The starting design is a 116-residue nanobody that lies across several strands and loops of its target, a SipL SPOCS domain-containing protein from Clostridia. All structures and effects on binding described here are computational judgments, not measurements.

Target sequence: MPLIKTEVVVGEASTEVLLVTDTITFATPVYEVLQEEVKIKVTDCYVCTDKVIFNGEAQKNIVYKAPPDPYTGEGVVVYHELTLPFAGFVNVPGALPGDQCQVVSASVKDSTVLIPITKDALGHILTAKQKMVAEIKIKVVRTEQITIASRDPKFRPLGEEE

Starting nanobody: EVQLVESGGGLVQAGGSLRLFCAASGFTLDNYYFAWLRQAPGKRREWVALIYPSGHAYYADSVKDRFTISRDNAKNTVSLQMNSLKPEDTAIYFCARISRRDDALWGQGTQVTVSS

The predicted pose of the binder on its target:
Amino acid sequence: MPLIKTEVVVGEASTEVLLVTDTITFATPVYEVLQEEVKIKVTDCYVCTDKVIFNGEAQKNIVYKAPPDPYTGEGVVVYHELTLPFAGFVNVPGALPGDQCQVVSASVKDSTVLIPITKDALGHILTAKQKMVAEIKIKVVRTEQITIASRDPKFRPLGEEE
Amino acid sequence: EVQLVESGGGLVQAGGSLRLFCAASGFTLDNYYFAWLRQAPGKRREWVALIYPSGHAYYADSVKDRFTISRDNAKNTVSLQMNSLKPEDTAIYFCARISRRDDALWGQGTQVTVSS
């Protein structure tokens, strides 16, 4: 009877992490925010008894217009990037040290709008902050050897042919 | 090897003047926008000035009428003339190239210390 090496799922669970930016300082005054994007990445995970501990990063990108040139009327679209590290854990009953963690998904679930802290005299944002909630889903797997039973010629699975 | 290098910082008495320079290497000033920001000890970095490709400038309220940002495409430099300096102007000053696709390109900063 053949032995195979396979991954067996021990468990899968989700958790939420609150992310709070430090003060965001823009390189120019913000005339208008055009787009915001957040990517959540788990950078490492570690399996403990009945839980997984993890670290990650939120990569936030803000696309905005600086105040238009009052002489030419031309504006510039400005790109601002920041990285927000985070850590957390999720309970996974049955997990043991030596098991492997796999990230099933990592994404932003909720976010505040940009919250202005300071503005210039014309009301353009100079500094801001933001809060976000990340949802992290982790799967724990274990490598096992299993024996695959030989197929009895008398019994054939549905859909098998000659 | 694309970089910005600030220079011209130093110690100056209140009421004095100082001129900072930002030298670009590995690229030309062209149509880029440039800013100066500063960070005082124990404080957050704050925006100081912006210069457009046209040469027009925009200033923070705290430095308006005292500071002048300029660009010299021939010398590939951006500068900040600082007049009527106050102790509260003490900071590390950073030059930044504004980018539409990436975070801004920053220099290493130059220290300005204004004594009373």

Residues are numbered sequentially along each chain, not by an antibody scheme. The nanobody's CDR2 meets the target's proline-rich loop at Pro67–Pro70, while CDR3 runs beside the strand at Val77–Glu81. The framework also takes part: Leu37 and Trp106 rest against target Ala27, and Trp47 against target Pro29 and Leu126. This design begins as the current lead, and every edit is made to the nanobody.

Modelling Ala35→Tyr with His56→Tyr suggests much poorer binding. In the lead, Ala35 just grazes target Ala27, and His56 lies against target Pro70. The mutant cannot be placed reliably, so crowding by the much larger side chain at 35 is only a possibility. Neither edit is kept.

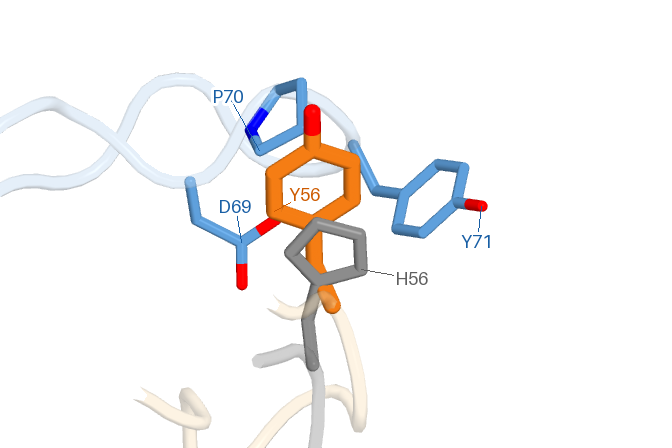
His56→Tyr beside target Asp69, Pro70 and Tyr71, with the old side chain gray, the new one orange and target residues blue. These views use one predicted model apiece and draw its polar contacts as dashes; the text follows the consensus of the predictions, so the two can differ.

The affinity of the Asp102→Glu, Asp103→Tyr mutant is estimated to be higher than that of the current lead. Asp103 contacts only target Glu81, another acid. Tyr103 spreads over target Tyr79, His80 and Glu81 and hydrogen-bonds to Asn61. Glu102 gains a backbone hydrogen bond with target Tyr79, as does the unedited Arg101 with target Val77. Broader packing, less charge repulsion and closer strand pairing may all contribute. Both edits are carried forward.

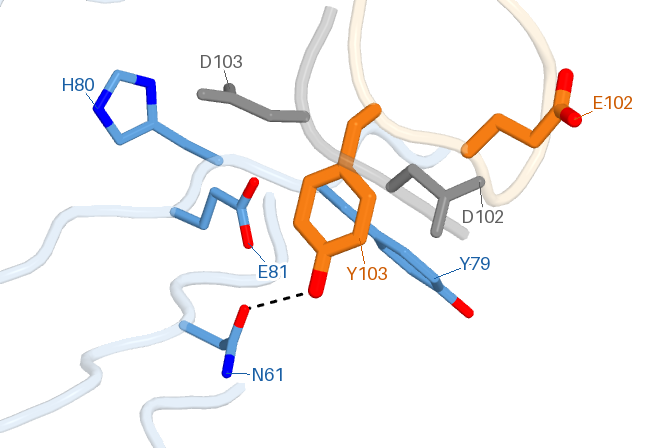
Asp103→Tyr and Asp102→Glu with target Asn61, Tyr79, His80 and Glu81.

The pair Tyr52→Phe and Tyr103→His is predicted to fall far short of the current lead. Phe52 still covers target Pro67 through Pro70, but lacks the hydroxyl that bonds to the backbone of Pro67 and Pro68. His103 hydrogen-bonds to target Glu81 while giving up Asn61 and His80. An aromatic ring alone seems insufficient at one or both sites, and the lead stands.

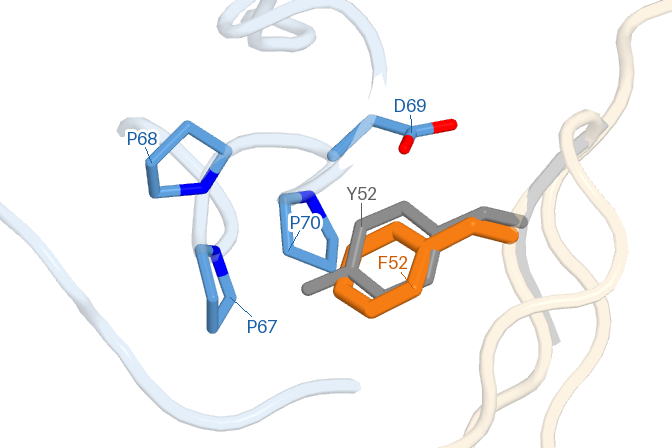
Tyr52→Phe against target Pro67, Pro68, Asp69 and Pro70.

With Tyr33→Asp and Tyr103→Ser, the nanobody is expected to grip the target far less well. The lead's Tyr33 touches target Val76 and hydrogen-bonds to the backbone of Glu74, while Tyr103 covers the target strand. No dependable pose emerges, but two short polar side chains would probably leave much of this surface bare. The mutant is dropped.

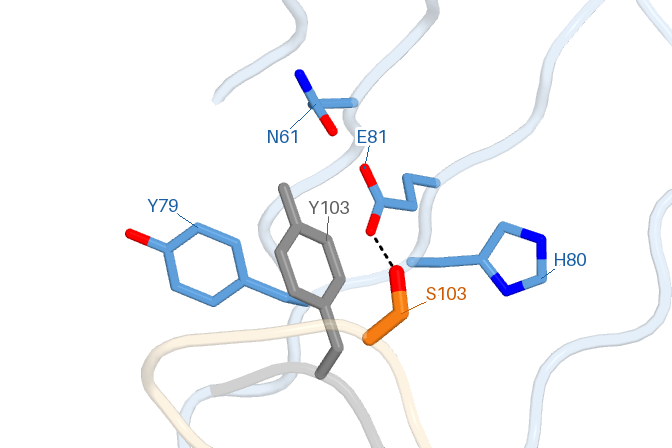
Tyr103→Ser near target Asn61, Tyr79, His80 and Glu81.

Computed affinity after Tyr52→Trp and Ala104→Pro stands above that of the current lead. Trp52 covers the same four target loop residues as tyrosine and keeps the backbone hydrogen bond to Pro67, though not to Pro68. An indole offers both a broad face for proline rings and an NH donor. Pro104 settles against target Ala27 and Val78, where alanine makes little contact, and may also stiffen CDR3. Although the nanobody's Tyr58 loses target Pro67, Leu122 and His124, this mutant becomes the lead.

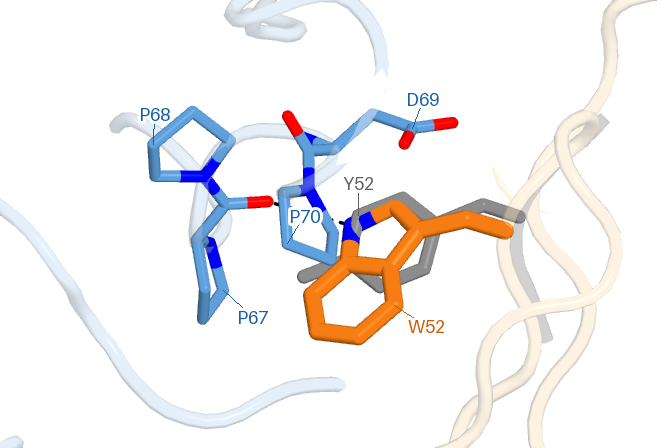
Tyr52→Trp at the target loop from Pro67 to Pro70.

Modelling Trp52→Asn with Arg100→Met points to much weaker binding. The edits remove the indole from the target's proline-rich loop and replace an arginine that leans on target Val76. The new contacts are uncertain, though asparagine is unlikely to cover as much of the loop. The lead is unchanged.

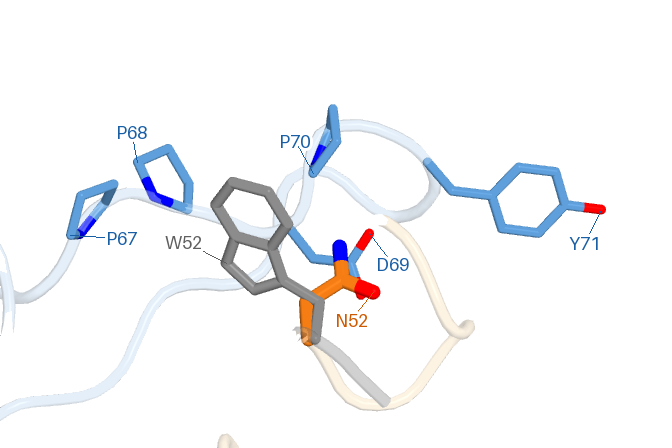
Trp52→Asn overlaid on the earlier pose, with target Pro67 through Tyr71.

For the Tyr103→Arg, Pro104→Ile mutant, estimated affinity is lower than the current lead's. Arg103 forms a salt bridge with target Glu81 but gives up Asn61, Tyr79 and His80. Ile104 keeps target Val78 and loses Ala27, and the backbone bond between Arg101 and target Val77 disappears. One charge pair apparently cannot repay these losses, and both edits are discarded.

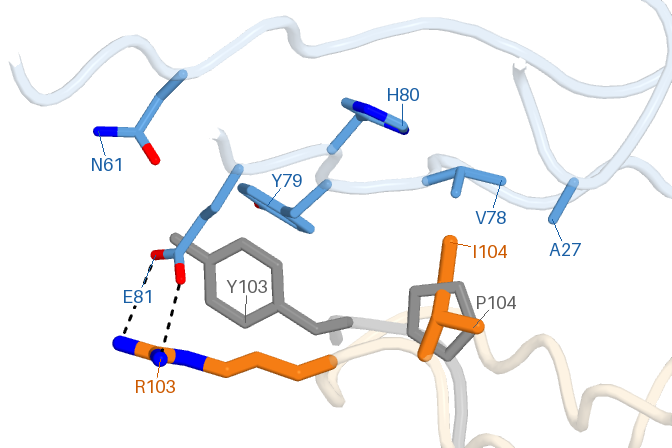
Tyr103→Arg and Pro104→Ile with target Ala27, Asn61 and Val78 through Glu81.

Together, Tyr58→Glu and Ile98→Val are predicted to trail the current lead by a wide margin. Tyr58 lies against target Pro29 and hydrogen-bonds to Asp120, and Ile98 sits on target Thr28 and Val78. Glutamate could repel that aspartate and valine could leave a gap, but the mutant's placement is too doubtful to confirm either. Neither is retained.

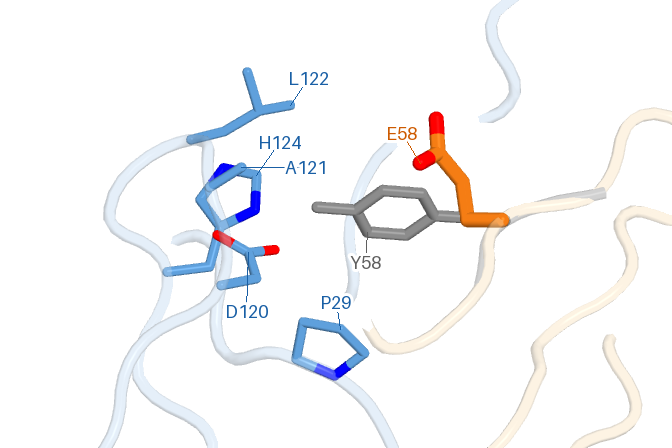
Tyr58→Glu overlaid on the earlier pose, near target Pro29, Asp120 and His124.

With Trp52→Leu, Ile98→Pro and Tyr103→Val, the nanobody's modelled hold on the target is far weaker. The original residues engage three target patches: the proline-rich loop, Thr28 with Val78, and Tyr79 through Glu81. Shrinking all three plausibly strips away packing, although there is no trustworthy structure to inspect. The lead stays.

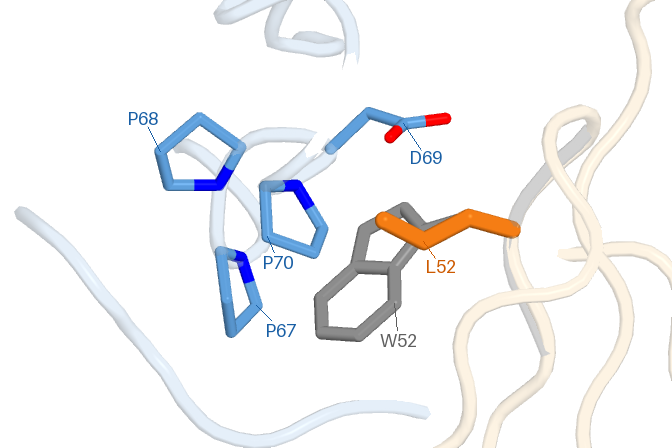
Trp52→Leu overlaid on the earlier pose, with target Pro67 through Pro70.

Predicted affinity after His56→Phe and Tyr58→Phe lies far below that of the current lead. His56 contacts target Pro70 and Tyr71, and the Tyr58 hydroxyl bonds to target Asp120. Both edits keep a ring but remove its polar atoms. That may be the cost, though the mutant's position on the target is unresolved. Both are set aside.

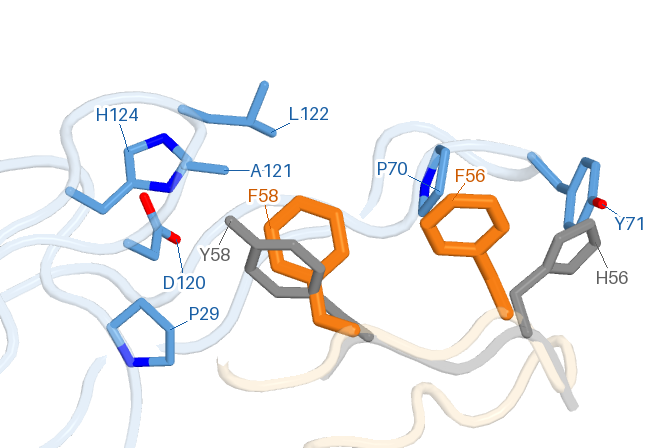
Tyr58→Phe and His56→Phe with target Pro29, Pro70, Tyr71 and Asp120.

Calculations on Ser54→Thr, His56→Asn and Tyr103→Asn suggest a large loss of binding. In the lead, Ser54 hydrogen-bonds to target Asp69 and joins His56 against target Tyr71. Asparagine at 103 probably cannot match tyrosine's reach, but without a reliable pose the three effects remain unexplained. None is carried forward.

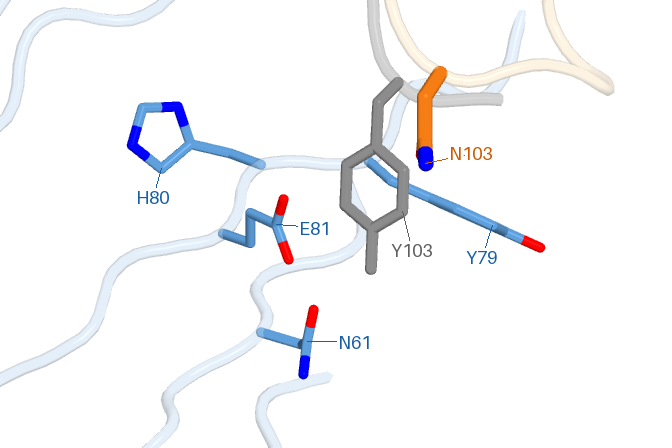
Tyr103→Asn overlaid on the earlier pose, with target Asn61 and Tyr79 through Glu81.

The Ser54→Lys, Tyr58→His mutant is estimated to have much lower affinity than the current lead. Lys54 still touches target Tyr71, but loses serine's hydrogen bonds to Asp69 and forms no salt bridge in their place. His58 keeps the bond to target Asp120 while losing the packing there and against Pro29. Close fit seems to matter more here than complementary charge, and the lead is retained.

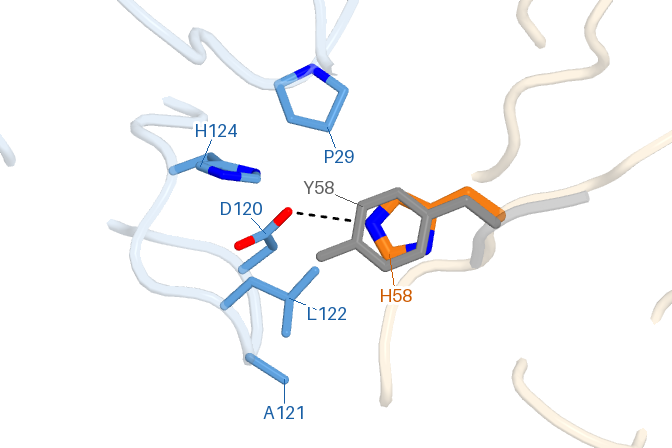
Tyr58→His among target Pro29, Asp120, Leu122 and His124.

The combination of Tyr33→Phe, Ser54→Gly and Tyr58→Thr is computed to perform far worse than the current lead. All three original residues make hydrogen bonds: Tyr33 to the target backbone at Pro67 and Glu74, Ser54 to target Asp69, and Tyr58 to target Asp120. Two hydroxyls vanish and the third moves to a much shorter side chain, a plausible cause that the uncertain pose cannot verify. The edits are dropped.

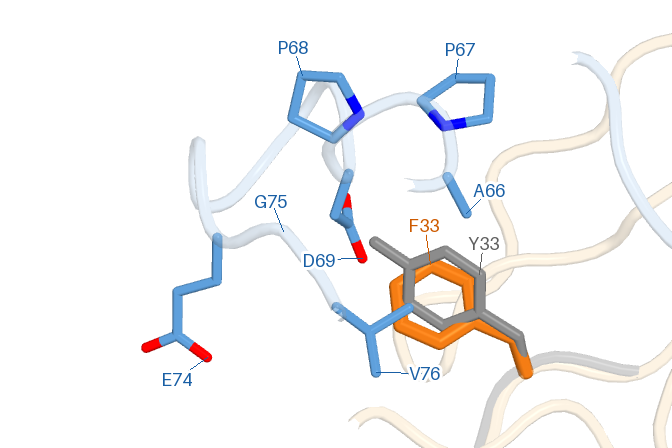
Tyr33→Phe overlaid on the earlier pose, near target Ala66, Pro67, Glu74 and Val76.

With Trp52→Leu and Arg101→Leu, the predicted grip is far poorer. Leu101 preserves arginine's contacts with target Val77 and Tyr79. Leu52, however, touches only target Asp69, losing all three prolines and the backbone hydrogen bond. Nearby, His56 leaves target Tyr71, and Tyr58 loses target Pro29 and its bond to Asp120. The disruption centres on CDR2, though neither edit is tested alone. The lead stands.

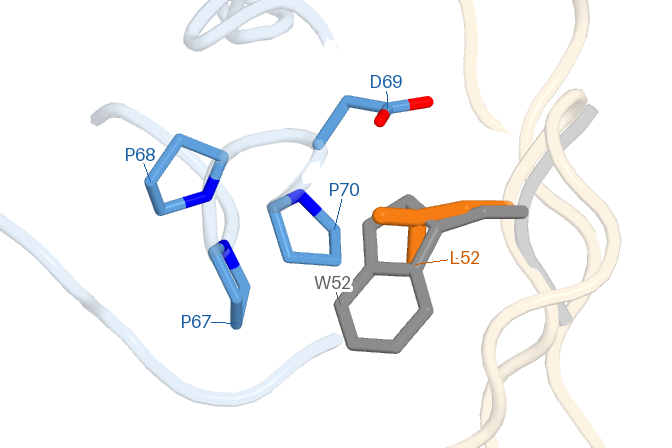
Trp52→Leu beside target Pro67, Pro68, Asp69 and Pro70.

Modelled affinity after Pro53→Ser, Ser99→Ala and Arg100→Asn rises above that of the current lead. Asn100 keeps arginine's contact with target Val76 and adds a hydrogen bond to the backbone of Val77, a natural role for a short amide beside a strand. Positions 53 and 99 only brush the target before and after. Meanwhile, Tyr33 loses target Ala66 and Pro67, and Leu50 also loses target Pro67. The new bond may help, but the gain belongs to the set, and all three edits are kept.

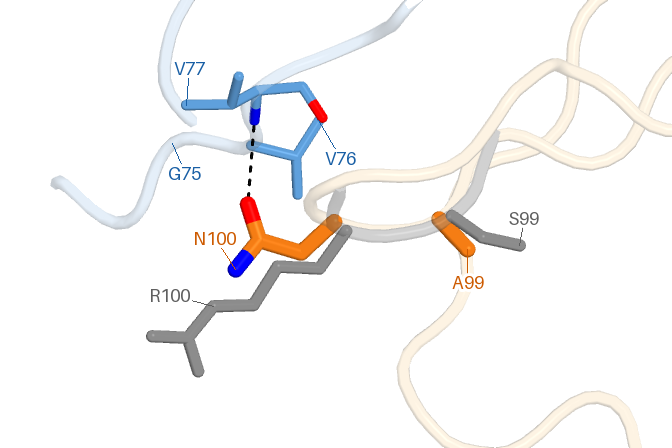
Arg100→Asn and Ser99→Ala with target Gly75, Val76 and Val77.

Modelling Tyr33→Phe, Ala35→Tyr and Glu102→Asp suggests much poorer binding. Phe33 touches target Glu74 and Val76 but loses the backbone hydrogen bond, whereas Asp102 keeps its pairing with target Tyr79. Tyr35 now presses on target Ala27 through Pro29, and Ser53 gains a bond to target Glu74. In the framework, though, Leu37 leaves target Ala27 and Arg45 loses its backbone bond to target Thr25, as if the added ring wedges the surfaces apart. The edits are not adopted.

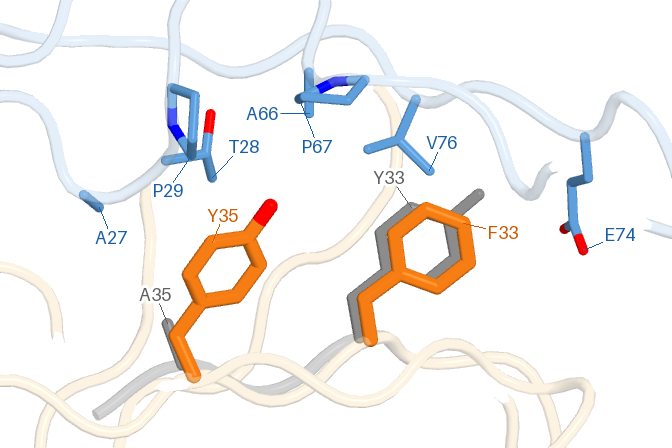
Tyr33→Phe and Ala35→Tyr with target Ala27 through Pro29, Glu74 and Val76.

The best design overall carries Tyr52→Trp, Pro53→Ser, Ser99→Ala, Arg100→Asn, Asp102→Glu, Asp103→Tyr and Ala104→Pro. It is predicted to bind far better than the starting nanobody, through a confidently modelled interface.

Final sequence: EVQLVESGGGLVQAGGSLRLFCAASGFTLDNYYFAWLRQAPGKRREWVALIWSSGHAYYADSVKDRFTISRDNAKNTVSLQMNSLKPEDTAIYFCARIANREYPLWGQGTQVTVSS

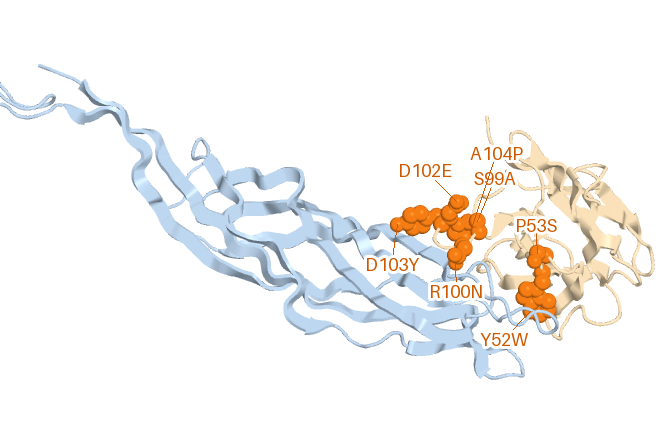
The final complex, with the target pale blue, the nanobody pale orange and side chains that differ from the start as orange spheres.

For this target, the predictions favor two large aromatic side chains that can also hydrogen-bond: Trp52 on the target's proline-rich loop, and Tyr103 across target Tyr79–Glu81 with a bond to Asn61. They favor a CDR3 that follows the target strand, with Asn100 bonding to target Val77, the backbone at 101 and 102 pairing with target Val77 and Tyr79, and nonpolar Ile98 and Pro104 against target Val78. Hydroxyl groups on the nanobody's Tyr33, Ser54 and Tyr58 complete the polar network, reaching the target's Glu74 backbone, Asp69 and Asp120 respectively.

The predictions disfavor shrinking the rings at 52 and 103, trading broad packing for a lone salt bridge, removing the polar groups at 33, 54, 56 and 58, and adding bulk at 35, near where the framework meets target Ala27. Because every mutant combines edits, these preferences for single positions remain inferences.